The target is a YqcC family protein from Methylobacter, and the sequence below may be one domain of it. The binder is a 70-residue minibinder.

Target sequence: MVCDKRQRIAELLFDVEVQLRRLNYWQVTVPSIEALSSGLPFSCDTLTFPQWLQFIFLPKMHNLIECSAPLPTACAITPYAKEYFKRTDAGVQTLLAHLNEIDTLLTDL

Starting binder sequence: DDDDVYQIALGLRFGPDGAFDLIEFRLYRRDGRAVLELLRRVDPRDARAVERAQRRARRSRRRAARRLRR

The binder meets the target mainly through three β-strands. On the target, the site combines helix residues (Trp52, Ile56, Phe57, Lys60 and Met61, then Pro79, Tyr80 and Glu83) with loop residues (Gly39, Pro41, Phe42 and Cys44, then Leu71, Pro72, Ala74, Cys75 and Ala76). Most of this surface is greasy, with charge at its edges.

In the starting design, binder strand 1 lays Leu10 on Ala74, Leu12 on Trp52, Phe57, Pro72 and Cys75, and Phe14 on Ile56, Phe57, Lys60 and Met61. The backbones of Leu10 and Leu12 also hydrogen-bond to those of Ala76 and Phe42. Strand 2 adds Phe20, Phe25 and Leu27, while its Arg29 forms a salt bridge with Glu83. Strand 3 adds Leu36.

All structures and binding outcomes here are computed, not measured. Each mutant is compared with the baseline, the best design so far, which at first is the starting design.

## Phe14Leu + Leu27Arg

Consider Phe14Leu + Leu27Arg, which is predicted to worsen binding; the baseline stays. In strand 1, Phe14 covers Ile56, Phe57, Lys60 and Met61, but Leu14 keeps only Ile56 and Lys60. In strand 2, Leu27 rests on Pro79, Tyr80 and Glu83, whereas Arg27 makes only slight contact with the last two. Binder Phe20 gains Phe57 and Lys60, but Leu10 loses its contacts with Ala74 and Ala76. A likely reason is lost greasy contact, though the two changes cannot be separated.

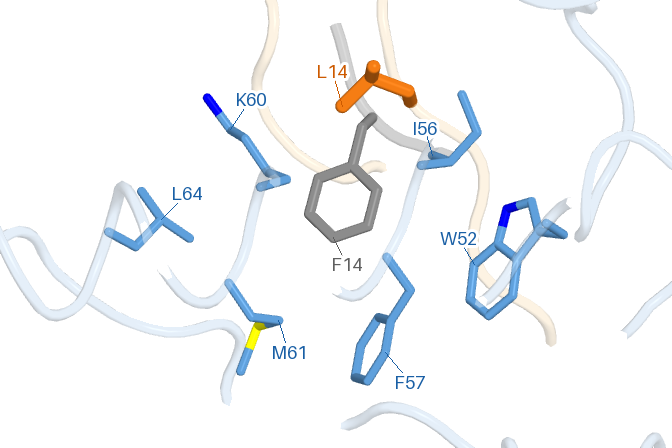
Phe14Leu in close-up, with the old side chain in gray, the new one in orange, and target residues including Ile56, Phe57, Lys60 and Met61 in blue. These views use one predicted model apiece and draw its polar contacts as dashes; the discussion ignores those that don't recur across predictions.

## Leu36Asn

Leu36Asn is predicted to impair binding, and by a large margin, so the baseline is unchanged. Leu36, in strand 3, sits against Phe42, Cys44 and Tyr80 of the target. With Asn36 the model no longer settles on a reliable placement, so its new contacts cannot be read. The plausible reason is polarity: asparagine's amide is poorly suited to a greasy pocket that leucine fills.

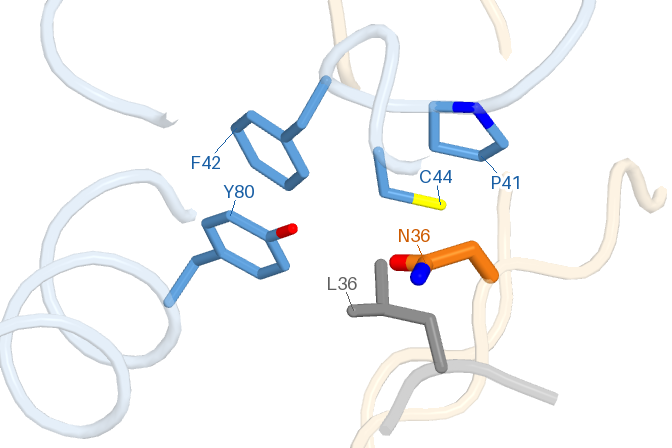
Leu36Asn in close-up, with target residues Pro41, Phe42, Cys44 and Tyr80.

## Leu10Trp + Leu12Met

Leu10Trp + Leu12Met in the binder: predicted to be a far poorer binder than the baseline, which is kept. Both positions lie in strand 1. Leu10 touches Ala74 and pairs through its backbone with Ala76; Leu12 pairs likewise with Phe42 and fills the space among Trp52, Phe57, Pro72 and Cys75. The mutant's modelled pose is too uncertain to show what replaces these contacts. Tryptophan's bulk may be too much beside small Ala74, but methionine's share is unknown.

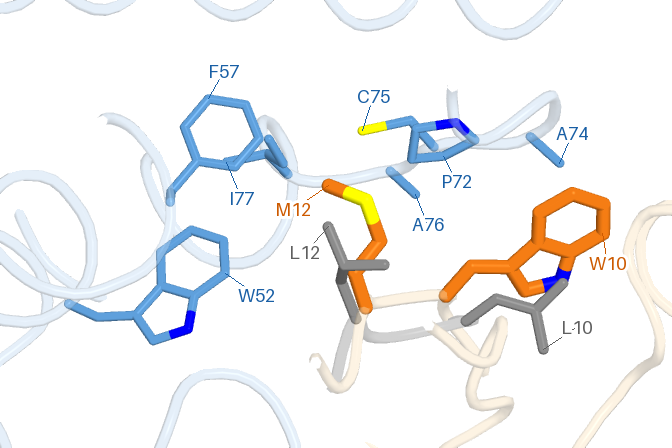
Leu10Trp and Leu12Met in close-up, with target residues including Trp52, Phe57, Pro72, Ala74 and Cys75.

## Gly11Arg + Arg13Lys + Ile23Gln

Logged: Gly11Arg + Arg13Lys + Ile23Gln. Predicted affinity for the target: worsened. The baseline stays. Gly11 hardly meets the target, while Arg11 comes near Lys60, which has the same charge. The Arg13 side chain hydrogen-bonds to the backbone of Gly39; Lys13 has no lasting contact. Ile23 lies on Pro41, and Gln23 instead hydrogen-bonds to the backbone of Gly39. The whole pose shifts, and Leu10 and Leu12 lose their backbone pairings. Charge repulsion at Lys60 may contribute, but three changes are mixed here.

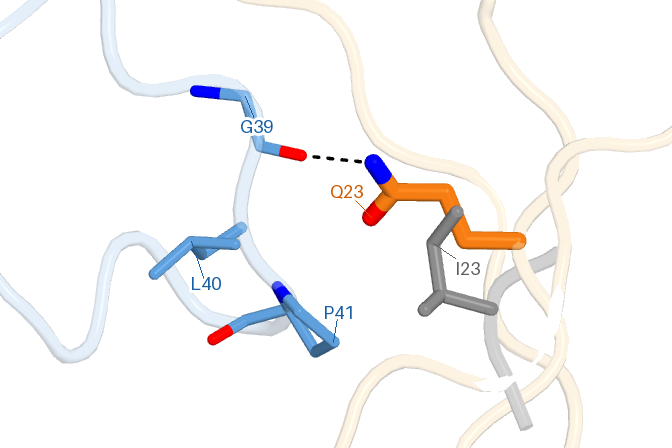
Ile23Gln in close-up, with target residues Gly39, Leu40 and Pro41.

## Leu10Ile + Arg13Phe + Leu27Val

The Leu10Ile + Arg13Phe + Leu27Val mutant is built from the baseline. Toward the target, it is predicted to be the weaker binder, and it is not carried forward. Ile10 keeps Ala74 and the backbone pairing with Ala76, and adds Cys75. Phe13 still touches Gly39 but gives up arginine's hydrogen bond to it. Val27 keeps all three of leucine's partners: Pro79, Tyr80 and Glu83. Elsewhere, Leu12 loses its pairing with Phe42 and its contact with Trp52. Those losses, with the missing arginine bond, may account for the result, but no single change can be blamed.

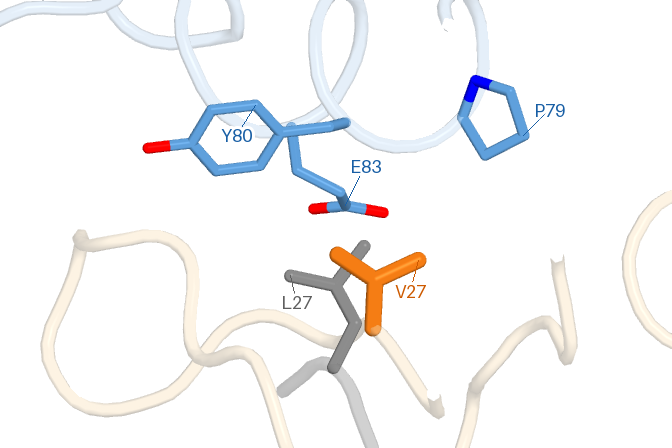
Leu27Val in close-up, with target residues Pro79, Tyr80 and Glu83.

## Leu10Val + Phe20Thr

Computationally, the binder carrying Leu10Val + Phe20Thr is predicted to bind very unfavorably compared with the baseline, which remains in place. Leu10 rests on Ala74 and pairs with Ala76, while Phe20, in strand 2, covers Leu71 and Pro72. Neither replacement can be placed with confidence, so the new contacts stay unknown. Both side chains shrink, and threonine is also more polar than phenylalanine; lost greasy surface is a reasonable inference, without saying which position matters more.

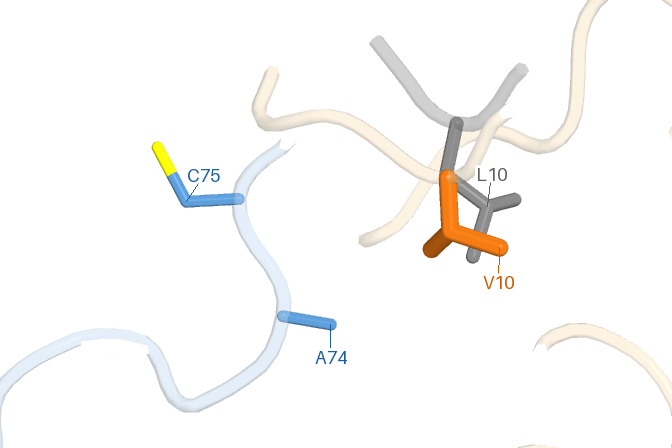
Leu10Val in close-up, with target residues Ala74 and Cys75.

## Phe20Tyr

Consider Phe20Tyr, which is predicted to leave binding about the same; the baseline is retained. Tyr20 still lies on Pro72 but no longer makes clear contact with Leu71. Farther off, Leu12 loses Trp52 and Phe14 loses Ile56. Tyrosine keeps the aromatic ring, which may be why these modest losses cost little.

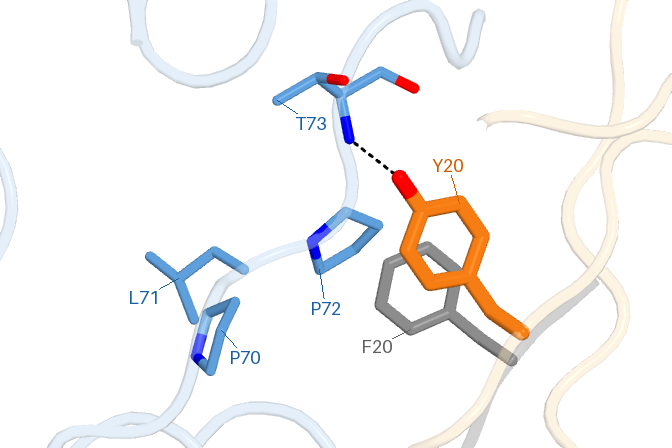
Phe20Tyr in close-up, with target residues Pro70, Leu71, Pro72 and Thr73.

## Phe25Tyr + Leu36Val

Phe25Tyr + Leu36Val is predicted to improve binding, and this mutant becomes the new baseline. Phe25, in strand 2, touches only Phe42. Tyr25 reaches Pro41, Phe42 and Tyr80, and its side chain hydrogen-bonds to the backbone of Ala76. Across on strand 3, Val36 keeps Cys44 and Tyr80 and exchanges Phe42 for Pro41. There are costs: Leu12 loses its pairing with Phe42 and its contact with Trp52, and Arg13 loses its bond to Gly39. The likeliest gain is tyrosine's added hydrogen bond, though valine's part is not isolated.

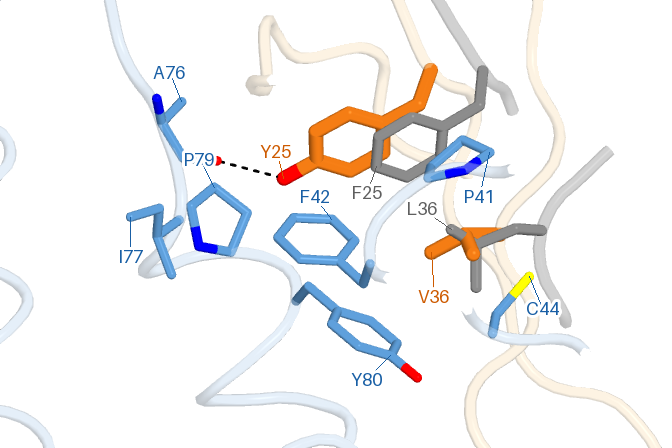
Phe25Tyr and Leu36Val in close-up, with target residues including Pro41, Phe42, Cys44, Ala76 and Tyr80.

## Gln54Arg

Gln54Arg in the binder: predicted to be on par with the baseline, which stays. Residue 54 lies in the binder's first helix, outside the strands, and touches Ala74 before and after the change. Leu22 gains contact with Ala74, while Leu12 loses Phe57. Since the local contact is the same, a neutral prediction is unsurprising.

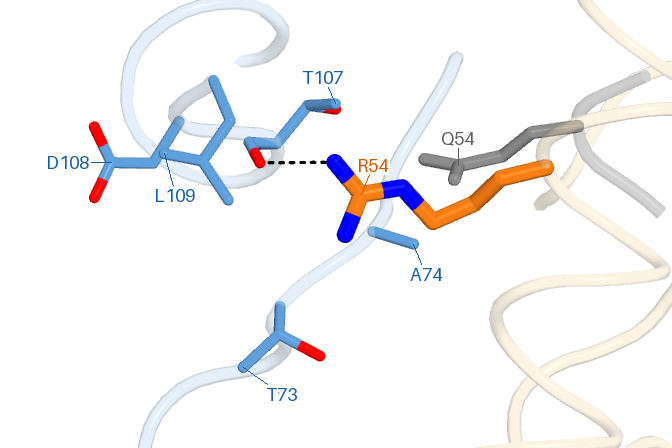
Gln54Arg in close-up, with target residues including Thr73, Ala74 and Thr107.

## Leu12Tyr

Logged: Leu12Tyr. Predicted affinity for the target: much worsened. The baseline is kept. In the current baseline, Leu12 sits in strand 1 against Phe57, Pro72 and Cys75. Tyr12 holds on to Pro72 alone. This is a single change, so the effect belongs to position 12. Tyrosine is larger than leucine and carries a polar hydroxyl, and probably cannot settle into the same greasy space.

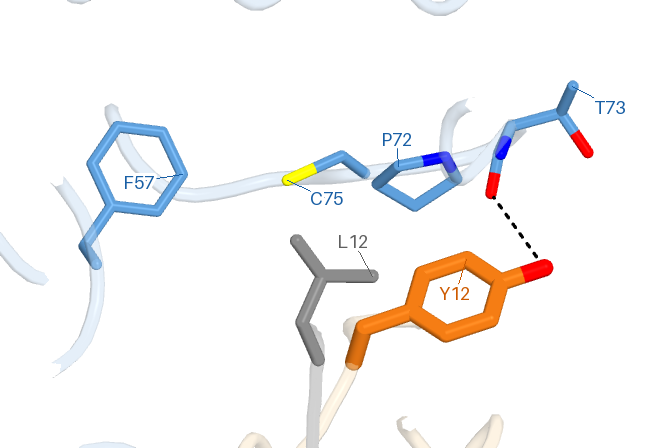
Leu12Tyr in close-up, with target residues Phe57, Pro72, Thr73 and Cys75.

## Phe20Arg

The Phe20Arg mutant is built from the baseline. Toward the target, it is predicted to be much the weaker binder, so the baseline does not move. Phe20 now covers Leu64, Leu71 and Pro72, and Arg20 has no steady contact with the target at all. Exchanging an aromatic ring for a charged chain probably suits this greasy patch badly. Tyrosine, which keeps the ring, was tolerated here in the earlier design.

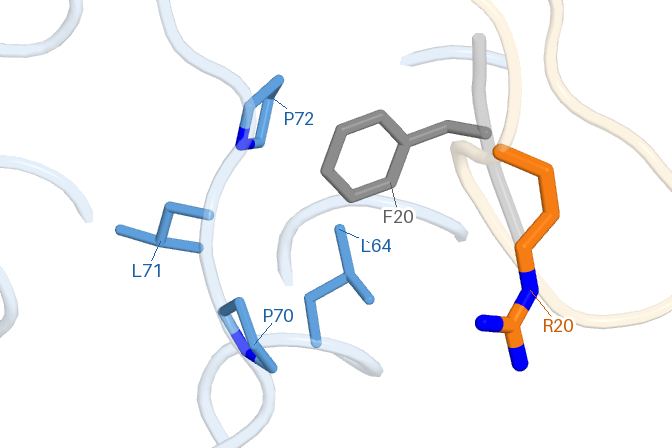
Phe20Arg in close-up, with target residues Leu64, Pro70, Leu71 and Pro72.

## Leu27Val

Computationally, the binder carrying Leu27Val is predicted to bind favorably compared with the baseline, and it takes over as the baseline. Val27 meets the same residues as Leu27: Pro79, Tyr80 and Glu83. Nearby, Ala9 gains contact with Pro79, and Arg29 no longer sits close to Arg87, a residue of like charge. Easing that repulsion may help. The same change was part of a losing combination earlier, so its company and the surrounding design matter.

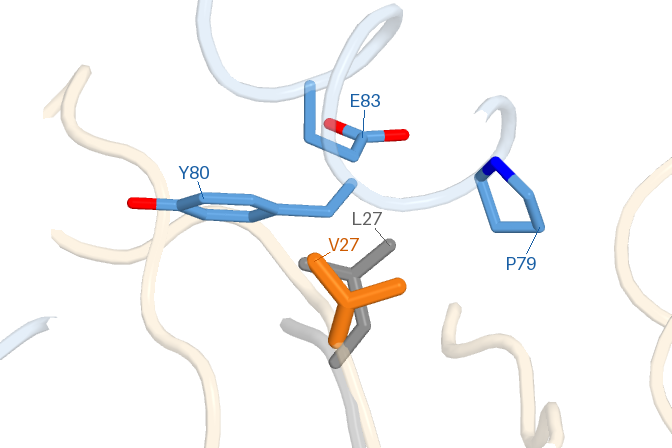
Leu27Val in close-up on the current design, with target residues Pro79, Tyr80 and Glu83.

## Gln7Leu + Leu10Ile + Arg13Phe

Consider Gln7Leu + Leu10Ile + Arg13Phe, which is predicted to improve binding; the mutant becomes the baseline. All three positions are in strand 1, and their direct contacts hardly alter. Residue 7 only grazes Pro79 either way, Ile10 keeps Ala74 and the pairing with Ala76, and Phe13 touches Gly39 as Arg13 did. In this baseline Arg13 had already lost its hydrogen bond, so phenylalanine gives up less than it did before. Tyr25 also gains a side-chain hydrogen bond to the backbone of Tyr80, which may help. The three changes remain unseparated.

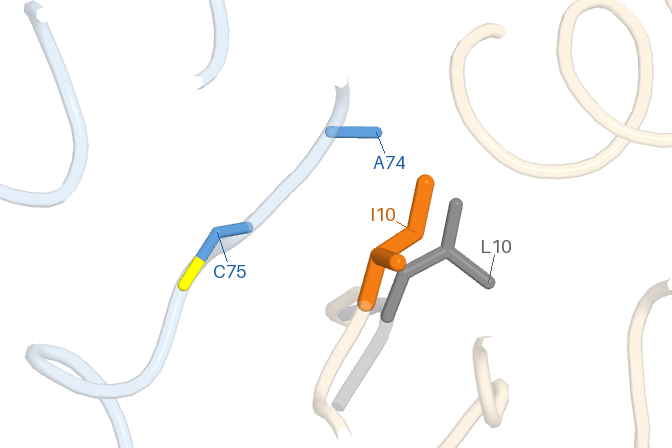
Leu10Ile in close-up, with target residues Ala74 and Cys75.

## Gly18Asp

Gly18Asp is predicted to impair binding, and the baseline holds. Gly18, at the start of strand 2, only brushes Lys60 and Leu64. Asp18 hydrogen-bonds to Asn63, the backbone of neighboring Asp17 bonds to Lys60, and Leu22 gains Ala74. On contacts alone this looks like a gain, so the contacts do not explain the predicted loss.

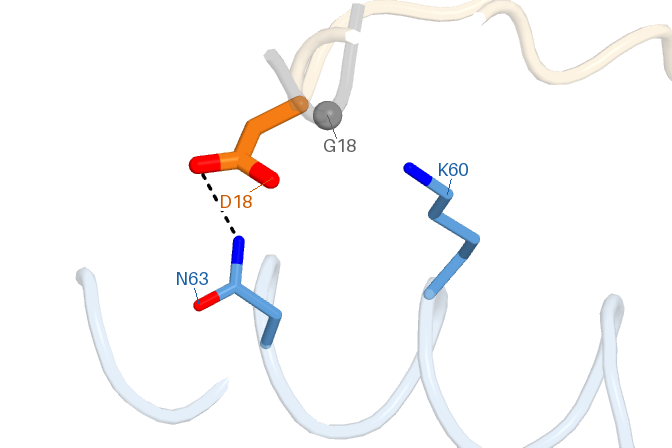
Gly18Asp in close-up, with target residues Lys60 and Asn63.

## Tyr25Ile + Arg41Pro

Tyr25Ile + Arg41Pro in the binder: predicted to be a far poorer binder than the baseline, which is kept. Tyr25 touches Phe42 and Tyr80, and its side chain hydrogen-bonds to the backbones of Ala76 and Tyr80. Arg41, in strand 3, scarcely reaches Gly39. The model finds no trustworthy placement for the mutant. Isoleucine cannot make tyrosine's side-chain hydrogen bonds, a probable part of the loss, but proline may also contribute.

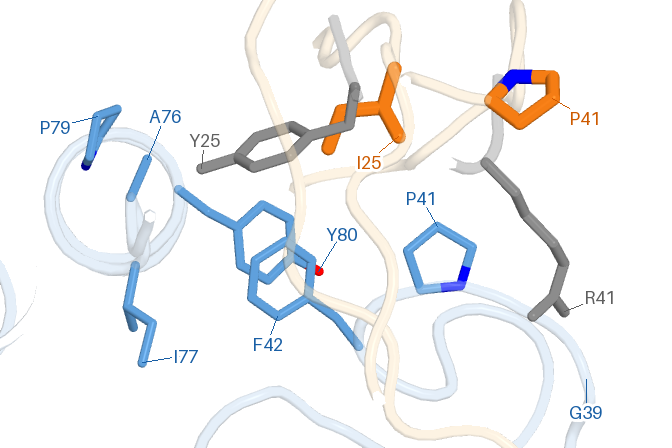
Tyr25Ile and Arg41Pro in close-up, with target residues including Gly39, Phe42, Ala76 and Tyr80.

## Tyr25Asp + Val36Ile

Logged: Tyr25Asp + Val36Ile. Predicted affinity for the target: severely worsened. The baseline stands. Tyr25 has the contacts just described, and Val36 lies against Pro41, Phe42, Cys44 and Tyr80. Again the modelled pose is too unsure to list new contacts. Aspartate brings charge and no aromatic ring to a largely greasy patch, a likely handicap; the effect of isoleucine cannot be told apart.

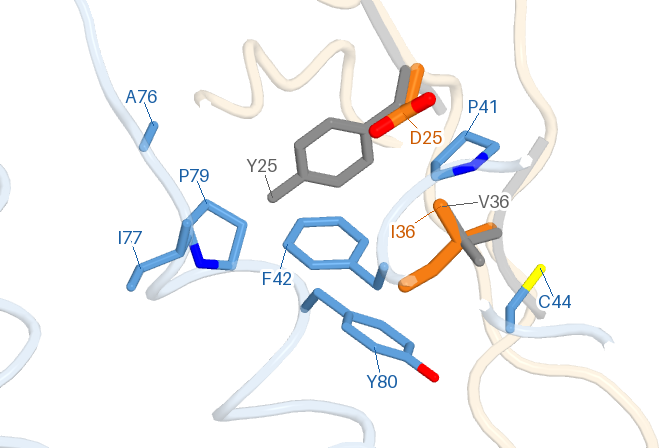
Tyr25Asp and Val36Ile in close-up, laid onto the earlier design's pose, with target residues including Pro41, Phe42, Cys44, Ala76 and Tyr80.

## The overall best design

The best design is the mutant that brought in Gln7Leu + Leu10Ile + Arg13Phe, on top of Phe25Tyr + Leu36Val and Leu27Val. It is predicted to bind far better than the starting design, and its modelled interface is confident.

Final binder sequence: DDDDVYLIAIGLFFGPDGAFDLIEYRVYRRDGRAVVELLRRVDPRDARAVERAQRRARRSRRRAARRLRR

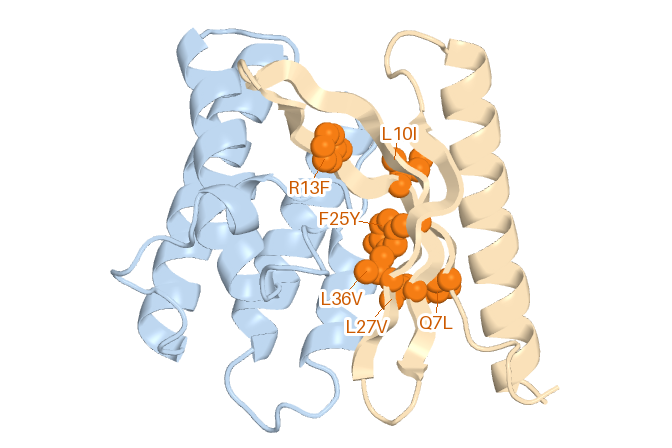
The whole final complex, with the target in pale blue, the binder in pale orange, and the side chains that differ from the start as orange spheres.

## What this target wants from a binder

The predictions favor a greasy, closely fitted strand surface with a few well-placed polar groups. Position 12 carries much of it: leucine suits the space among Phe57, Pro72 and Cys75, and tyrosine alone is predicted to be very costly. Position 20 needs an aromatic ring over Leu71 and Pro72. Phenylalanine and tyrosine rank about equally there, while arginine is strongly disfavored.

Position 25 appears to want tyrosine, which combines contact with Phe42 and Tyr80 with hydrogen bonds to the target's backbone. Isoleucine and aspartate both fared badly, though always alongside another change. Position 36 calls for a compact greasy side chain against Cys44 and Tyr80: valine is in the best design, and asparagine alone is heavily penalized. Isoleucine there remains unresolved.

At position 27, valine is favored over leucine in the improved design, and arginine is doubtful. Position 10 accepts isoleucine beside Ala74; tryptophan and valine appear only in losing combinations. Position 14 probably benefits from phenylalanine's broad reach across Ile56, Phe57, Lys60 and Met61, but its replacement by leucine was never tested alone. At the edge, Arg29 is worth keeping for its salt bridge with Glu83, although it was never varied.

The main things to avoid are polar or charged side chains in the greasy center, and probably extra positive charge near Lys60. Gly18 is best left alone, even though the contacts do not show why. Finally, a change should be judged in its setting: Leu27Val, Leu10Ile and Arg13Phe lost together in the starting design, yet all three are in the best one.